# An antibody Fv against the core-binding domain of Tlet_1492

The target is the core-binding domain of the tyrosine recombinase Tlet_1492 from Pseudothermotoga lettingae: MERILQNFSDYLMHVRRLSDHTVVAYVGDVKQFLCFLIENDIELKDVSRLHIEEYIKKLSKQKTKLNSTSLARKISSLRSFFNYLQ

The starting Fv is: VH: QVQLQQSGPRLVRPSQTLSLTCAISGDVDEGFISVYSWIRQSPSRGLEWLGRTYLDEDIPDDYAVSVKSRITVNPDTSRNQFTLQLNSVTPEDTALYYCARSERSVFSRRAPLQYWGQGTLVTVSS VL: QSALTQPASVSGSPGQSITISCTGTSSDVRNFYRVSWYQQHPDKAPKVLLYETSKRASGVSSRFSGSKSGNTASLTISGLQAEDQADYHCSSKARRGVLVFGGGTKLTVL

Folding the sequences together gives this model.
Amino acid sequence: MERILQNFSDYLMHVRRLSDHTVVAYVGDVKQFLCFLIENDIELKDVSRLHIEEYIKKLSKQKTKLNSTSLARKISSLRSFFNYLQ
Amino acid sequence: QVQLQQSGPRLVRPSQTLSLTCAISGDVDEGFISVYSWIRQSPSRGLEWLGRTYLDEDIPDDYAVSVKSRITVNPDTSRNQFTLQLNSVTPEDTALYYCARSERSVFSRRAPLQYWGQGTLVTVSS
Amino acid sequence: QSALTQPASVSGSPGQSITISCTGTSSDVRNFYRVSWYQQHPDKAPKVLLYETSKRASGVSSRFSGSKSGNTASLTISGLQAEDQADYHCSSKARRGVLVFGGGTKLTVL
Repeated sequence: MERILQNFSDYLMHVRRLSDHTVVAYVGDVKQFLCFLIENDIELKDVSRLHIEEYIKKLSKQKTKLNSTSLARKISSLRSFFNYLQ
Repeated sequence: QVQLQQSGPRLVRPSQTLSLTCAISGDVDEGFISVYSWIRQSPSRGLEWLGRTYLDEDIPDDYAVSVKSRITVNPDTSRNQFTLQLNSVTPEDTALYYCARSERSVFSRRAPLQYWGQGTLVTVSS
Repeated sequence: QSALTQPASVSGSPGQSITISCTGTSSDVRNFYRVSWYQQHPDKAPKVLLYETSKRASGVSSRFSGSKSGNTASLTISGLQAEDQADYHCSSKARRGVLVFGGGTKLTVL
């Protein structure tokens, strides 16, 4: 897990040239998603649109509910992550 | 190899808390998240999975419905241990208790209950 | 009782092959294709034989194999040996995060 997050961080910093603050936020959002995959026994190569929808549904039901801006950032982080993996 | 050594009392009175400890030794893969589990076995119910916890604060615990209201599984990374706490026990909680360990990753799957402790027979009676 | 049904006992002679079945009998068994099998000798902890239906755990003889058809998983032991006499348990994922076990099968080697 840590290696893929470090590689994504390096990509965001050196290729996308995002600010340090934005890089930390995106890496944190992606780590949270990878923890969801581990909890549900899903391999990264098998991730589907339905898995992502289930994840978003889980986030909306959390005890500390996310506002629309925070949810939008988490969706952007995932989009960036999957573009990076391609 | 990974080894699990169990400890804890063998006799517990009804209404008390059953507390068992599982100590872990041996090398583990640093690229994986550790998963700690408890299972019990009795003649009437066979093997019964009780619950698990992940060695990562962002992954919630899972517990069997039958014990969900009474159970906690707690890791102690500073001592390479994890514990079972089962509250408000009755004679129906009398069983052979096993701890188990496995590892999870987003890149590959491993056995869900890979390493087992030796077992601790716990009797609940007055 | 159990969400997974196994025969109570099976028997075979040395050198033969035997098969132990494990059938999902509850709607709670959602991910049945990820069946695990455990061997348990008397007074010993269970030991994992197979996981992911057919993958052998490290150090497990190729005499042990697994398969699945519909909602029934099978453990096959070929070249049966006296040391194979034990209890055998299947397990599967029920709903998210919850594991369930079959009732167990006692294998007798005659």

HC and LC mark the antibody's heavy and light chains, each numbered sequentially. The site combines a largely helical hydrophobic patch (target Ile4, Leu34, Cys35, Leu37, Ile38 and Leu44) with a charged rim: target Lys31, and the acidic Glu39, Asp41, Glu43 and Asp46. The HC loops make most of the contacts.

All structures and effects on binding here are computed, reflecting how a structure prediction judges the interface, and none is measured. Each mutant is made from, and compared with, the best design so far, called the parent sequence.

## CDR-H2 and CDR-H3 around target Ile38

The first mutant combines HC D56Q+R104G with LC R96L. HC Asp56 forms a salt bridge with target Lys31, HC Arg104 lies against target Ile38 and hydrogen-bonds to its backbone, and LC Arg96 has no consistent partner. The mutant is predicted to bind far worse and cannot be placed reliably on the target. Lost polar anchors are a plausible cause, though the substitutions cannot be separated here.

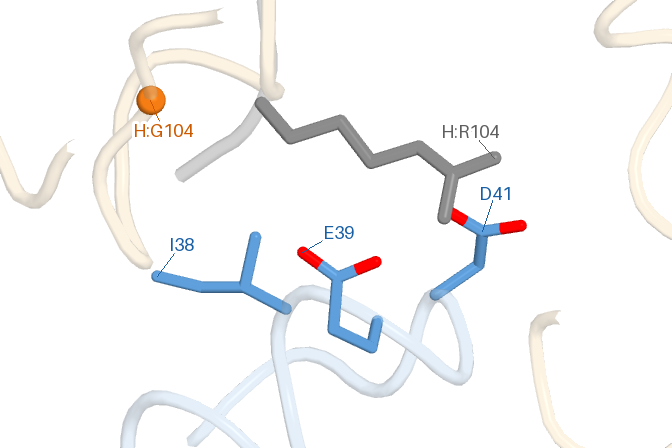
HC R104G near target Ile38, Glu39 and Asp41, with the old side chain in gray, the new residue in orange and the target in blue. Each close-up shows one of several predicted models, with close polar atoms joined by dashes; only those that persist from model to model count as bonds in the text.

HC R110D reverses the charge of a CDR-H3 residue that makes no lasting contact with the target. The modelled interaction gets weaker, and the binding geometry becomes uncertain. Direct contacts do not explain this; an added carboxylate may disturb the loop or be unwelcome near an acidic surface.

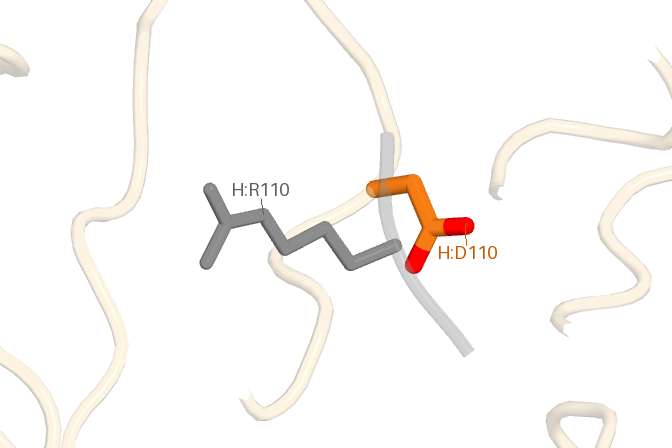
HC R110D, with no target residue near enough to be drawn.

HC I59W+R109N changes both loops. HC Ile59 rests on target Cys35 and Ile38, while HC Arg109 hydrogen-bonds to the target Asp41 backbone and pairs with Glu43 and Asp46. These substitutions are expected to reduce affinity greatly, and no dependable complex emerges. Tryptophan may be too bulky against the helix, and asparagine lacks arginine's reach and charge; either could be responsible.

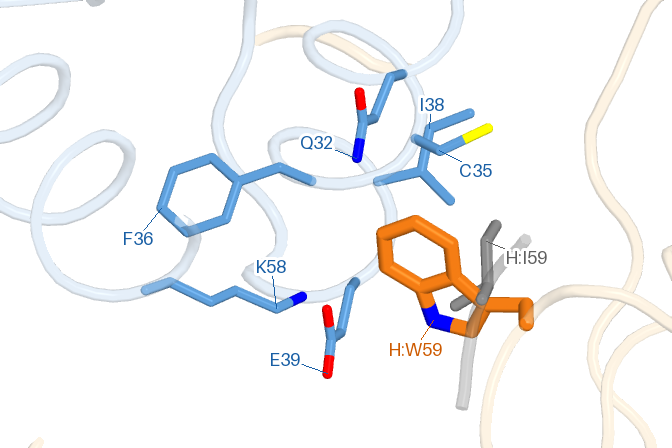
HC I59W overlaid on the parent's pose, with target Gln32, Cys35, Phe36, Ile38, Glu39 and Lys58.

In HC I33V+D58L, the original isoleucine in CDR-H1 touches target Met1 and Ile38, and the aspartate in CDR-H2 pairs with target Lys31 while touching Cys35. The modelled interaction gets stronger, and this becomes the parent sequence. HC Val33 keeps only the target Ile38 contact, while HC Leu58 lies against target Lys31 and Cys35. Covering the cysteine and the lysine's aliphatic stem may be worth more than the lost salt bridge, since HC Asp56 is there to meet that charge, but the valine could also contribute.

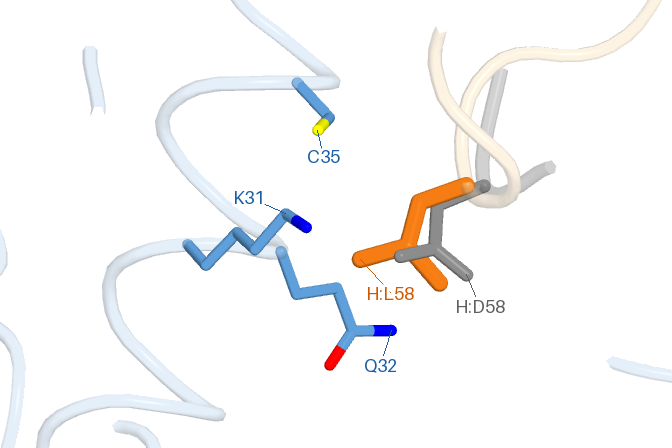
HC D58L beside target Lys31, Gln32 and Cys35.

HC I59V comes next, together with LC K93H. HC Ile59 now contacts target Cys35, Ile38 and Glu39, whereas LC Lys93 in CDR-L3 only grazes target Asp41. The pair is expected to hurt badly, leaving the Fv without a well-defined position. Removing a methyl group may loosen the fit against the helix, although losing the lysine's charge may matter too.

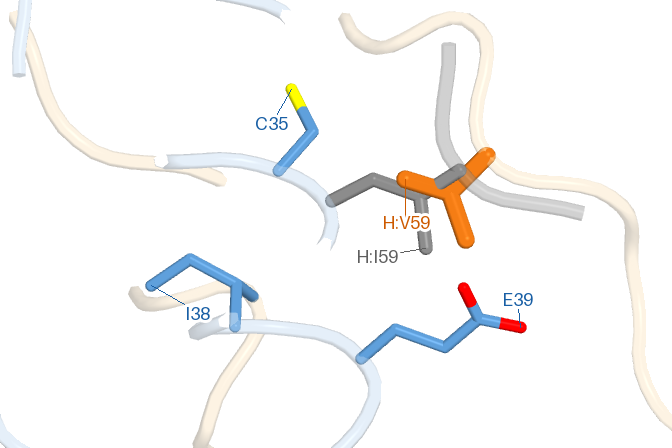
HC I59V overlaid on the parent's pose, with target Cys35, Ile38 and Glu39.

HC I59V+V106K+F107M joins the same trimming to changes in CDR-H3. HC Val106 nestles among target Leu34, Leu37, Ile38 and Leu44, with a main-chain hydrogen bond to Leu44, and HC Phe107 touches target Ile4. Predicted binding is far worse, with no trustworthy arrangement to inspect. Burying lysine in a hydrophobic patch is probably costly, but its effect is not isolated.

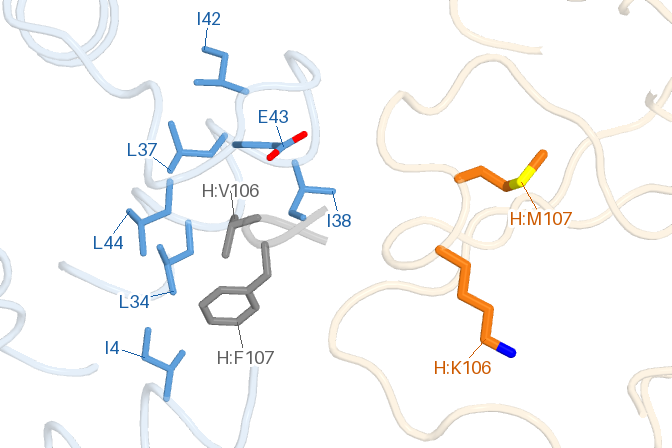
HC V106K+F107M overlaid on the parent's pose, with target Ile4, Leu34, Leu37, Ile38 and Leu44.

## Target Asp41 and the neighbouring hydrophobic patch

LC K93N alters only the lysine that brushes target Asp41. It is expected to reduce affinity. The asparagine finds no regular partner, and LC Glu52 now sits close to target Glu43. That approach of like charges, with one less positive residue nearby, may account for the loss.

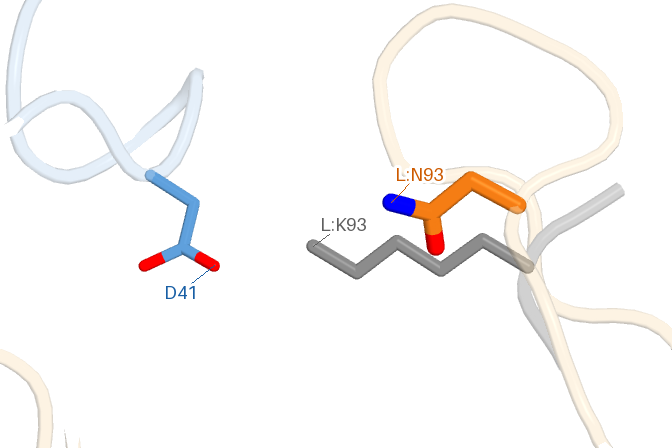
LC K93N beside target Asp41.

HC I59K+V106I changes the isoleucine lying on target Cys35, Ile38 and Glu39, and the valine in the hydrophobic patch. The modelled interaction gets much weaker, and the docking is unresolved. Lysine may suit the helix surface poorly despite nearby target Glu39, or the patch may lack room for isoleucine.

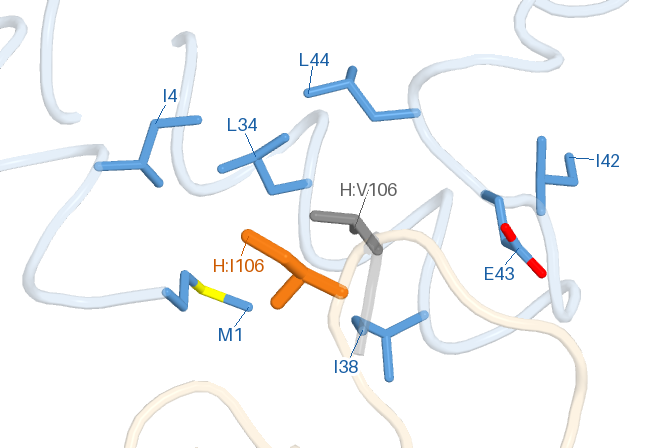
HC V106I overlaid on the parent's pose, with target residues including Ile4, Leu34, Ile38 and Leu44.

HC R104S replaces just the arginine that leans on target Ile38 and bonds to its backbone. This mutant is predicted to bind far worse and has no reliable placement. Serine is presumably too short for either role, which suggests that losing this arginine also contributes to the first mutant's result.

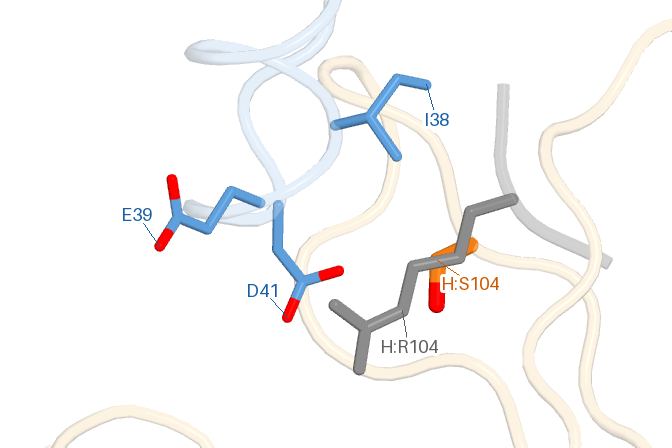
HC R104S overlaid on the parent's pose, with target Ile38, Glu39 and Asp41.

## The charged rim and the target's N-terminus

HC D56E adds a methylene to the acid paired with target Lys31. The substitution is expected to enhance affinity and joins the parent sequence. HC Glu56 keeps the salt bridge and also reaches target Cys35, although HC Tyr54 loses contact with target Ile38. The extra length seems to add packing without giving up the charge pair.

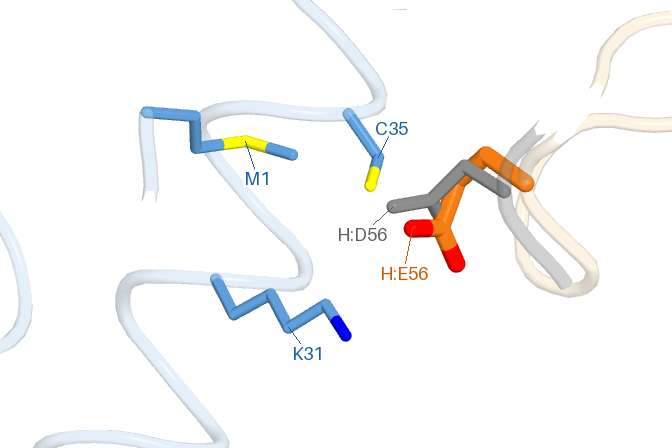
HC D56E with target Met1, Lys31 and Cys35.

HC V33W puts a large aromatic ring where valine touches target Ile38. The mutant is predicted to bind worse, even though the tryptophan contacts target Met1, Leu34, Cys35 and Ile38. The contacts alone do not explain this; perhaps the ring crowds a surface that the other HC loops already use.

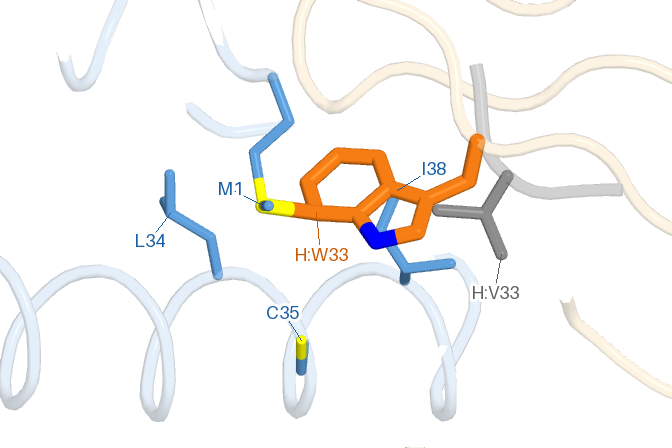
HC V33W with target Met1, Leu34, Cys35 and Ile38.

HC S108K is paired with LC K93T. HC Ser108 skims target Glu43, and in the current parent LC Lys93 forms a salt bridge with target Asp41. Predicted binding is essentially unchanged, so the parent sequence stays. The new lysine remains marginal to target Glu43, and the threonine has no stable contact. Either that salt bridge is dispensable, or the added positive charge offsets its loss.

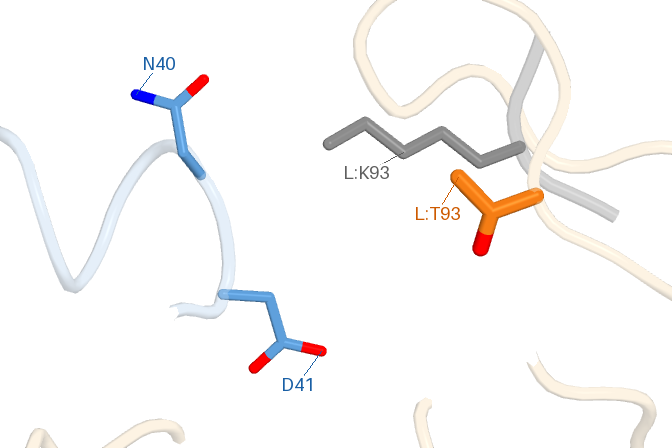
LC K93T near target Asn40 and Asp41.

HC E30P+G31D, in CDR-H1, comes with LC R95N. HC Glu30 lightly touches target Arg3, HC Gly31 shares a main-chain hydrogen bond with target Met1, and LC Arg95 has no persistent contact. The combination is expected to help, and all three substitutions are carried forward. HC Pro30 makes main-chain hydrogen bonds with target Met1 and Glu2. HC Asp31 keeps the Met1 bond and lies against target Arg3 in a salt bridge, while HC Glu56 gains contact with target Met1. Proline may stiffen the loop as aspartate supplies a complementary charge, but no single substitution can take the credit.

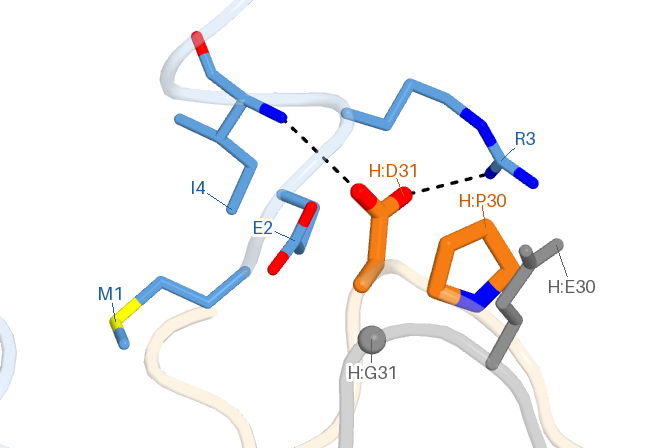
HC E30P+G31D with target Met1, Glu2, Arg3 and Ile4.

## The helix from target Lys31 to Glu39, and the CDR-H1 edge

HC E56D+P60G is combined with LC G97R. HC Glu56 touches target Met1 and Cys35 and pairs with Lys31, HC Pro60 rests on target Glu39, and LC Gly97 has no regular partner. The modelled interaction gets much weaker.

New contacts do form: HC Gly60 hydrogen-bonds through its backbone to target Glu39, LC Arg97 pairs with that same acid, and LC Arg96 reaches target Asn40 and Glu54. However, HC Asp56 retains only its salt bridge, HC Arg109 loses target Asp46, and LC Arg34 loses its hydrogen bond to the target Asp41 backbone. The new charge pairs apparently cannot repay these losses and a possibly floppier CDR-H2.

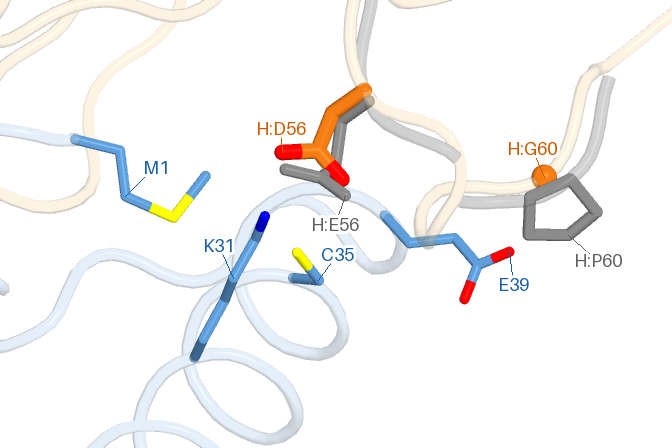
HC E56D+P60G with target Met1, Lys31, Cys35 and Glu39.

HC L58N+R104I+R109Q replaces the leucine on target Lys31 and Cys35 and two arginines. In this parent, HC Arg104 engages target Ile38 and Asp41, and HC Arg109 engages target Asp41, Glu43 and Asp46. Affinity is expected to fall sharply. The Fv shifts and none of the new residues holds a contact. HC Glu56 leaves target Met1 and LC Arg34 loses its backbone bond, though LC Lys93 finds the target Glu39 backbone. Removing positive charge and packing together probably unseats the loops.

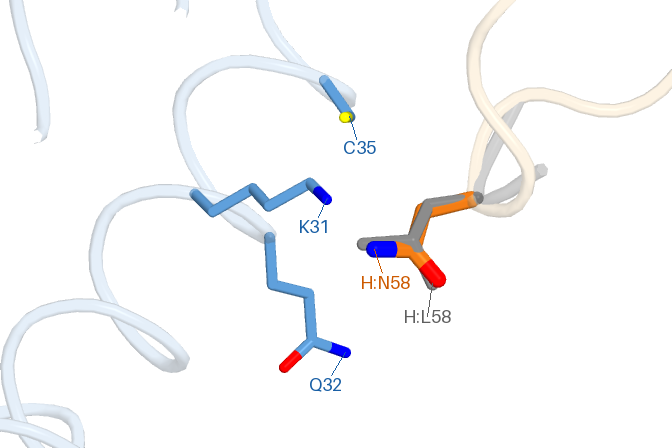
HC L58N with target Lys31, Gln32 and Cys35.

HC V28Y enlarges a CDR-H1 residue that has no sustained target contact. The mutant is predicted to bind about as well as the parent sequence and is not kept. The tyrosine hydrogen-bonds to target Glu2, while HC Arg109 loses its salt bridge with target Asp46. These may cancel, or a peripheral hydrogen bond may simply be worth little.

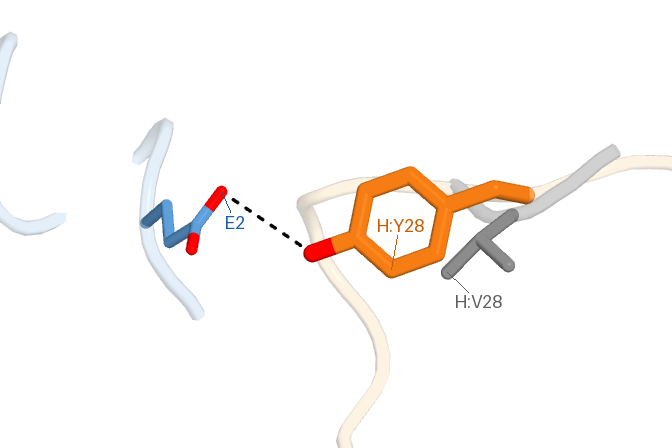
HC V28Y beside target Glu2.

## The whole interface

The best design carries HC E30P+G31D+I33V+D56E+D58L and LC R95N: VH: QVQLQQSGPRLVRPSQTLSLTCAISGDVDPDFVSVYSWIRQSPSRGLEWLGRTYLEELIPDDYAVSVKSRITVNPDTSRNQFTLQLNSVTPEDTALYYCARSERSVFSRRAPLQYWGQGTLVTVSS VL: QSALTQPASVSGSPGQSITISCTGTSSDVRNFYRVSWYQQHPDKAPKVLLYETSKRASGVSSRFSGSKSGNTASLTISGLQAEDQADYHCSSKANRGVLVFGGGTKLTVL

It is predicted to bind far better than the starting Fv, with moderate confidence in the modelled interface.

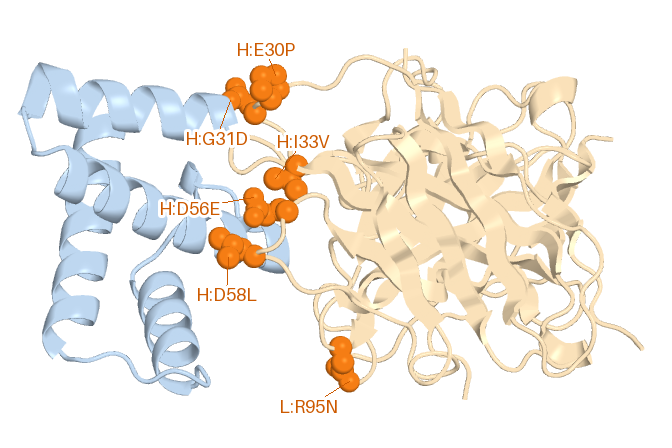
The final complex, with the target in pale blue, the Fv in pale orange and side chains that differ from the start as orange spheres.

The predictions favor a closely fitted hydrophobic centre. HC Val106 sits among target Leu34, Leu37, Ile38 and Leu44, HC Phe107 covers target Ile4, and HC Val33, Leu58, Ile59 and Pro60 line the helix. The acidic edge calls for long, basic hydrogen-bond donors: most clearly HC Arg104 at target Ile38 and Asp41, and probably HC Arg109 and LC Arg34. The target's basic residues suit acids, with glutamate preferred to aspartate at HC position 56 opposite target Lys31, and HC Asp31, beside HC Pro30, facing target Arg3.

They disfavor tryptophan at HC position 33, shortening HC Arg104, and an uncompensated loss of positive charge at HC Arg110 or LC Lys93. Changes to HC Ile59, Val106 and Arg109 also look risky, although that evidence comes only from combined substitutions. Extra contacts are not expected to help when they come at the expense of these central ones.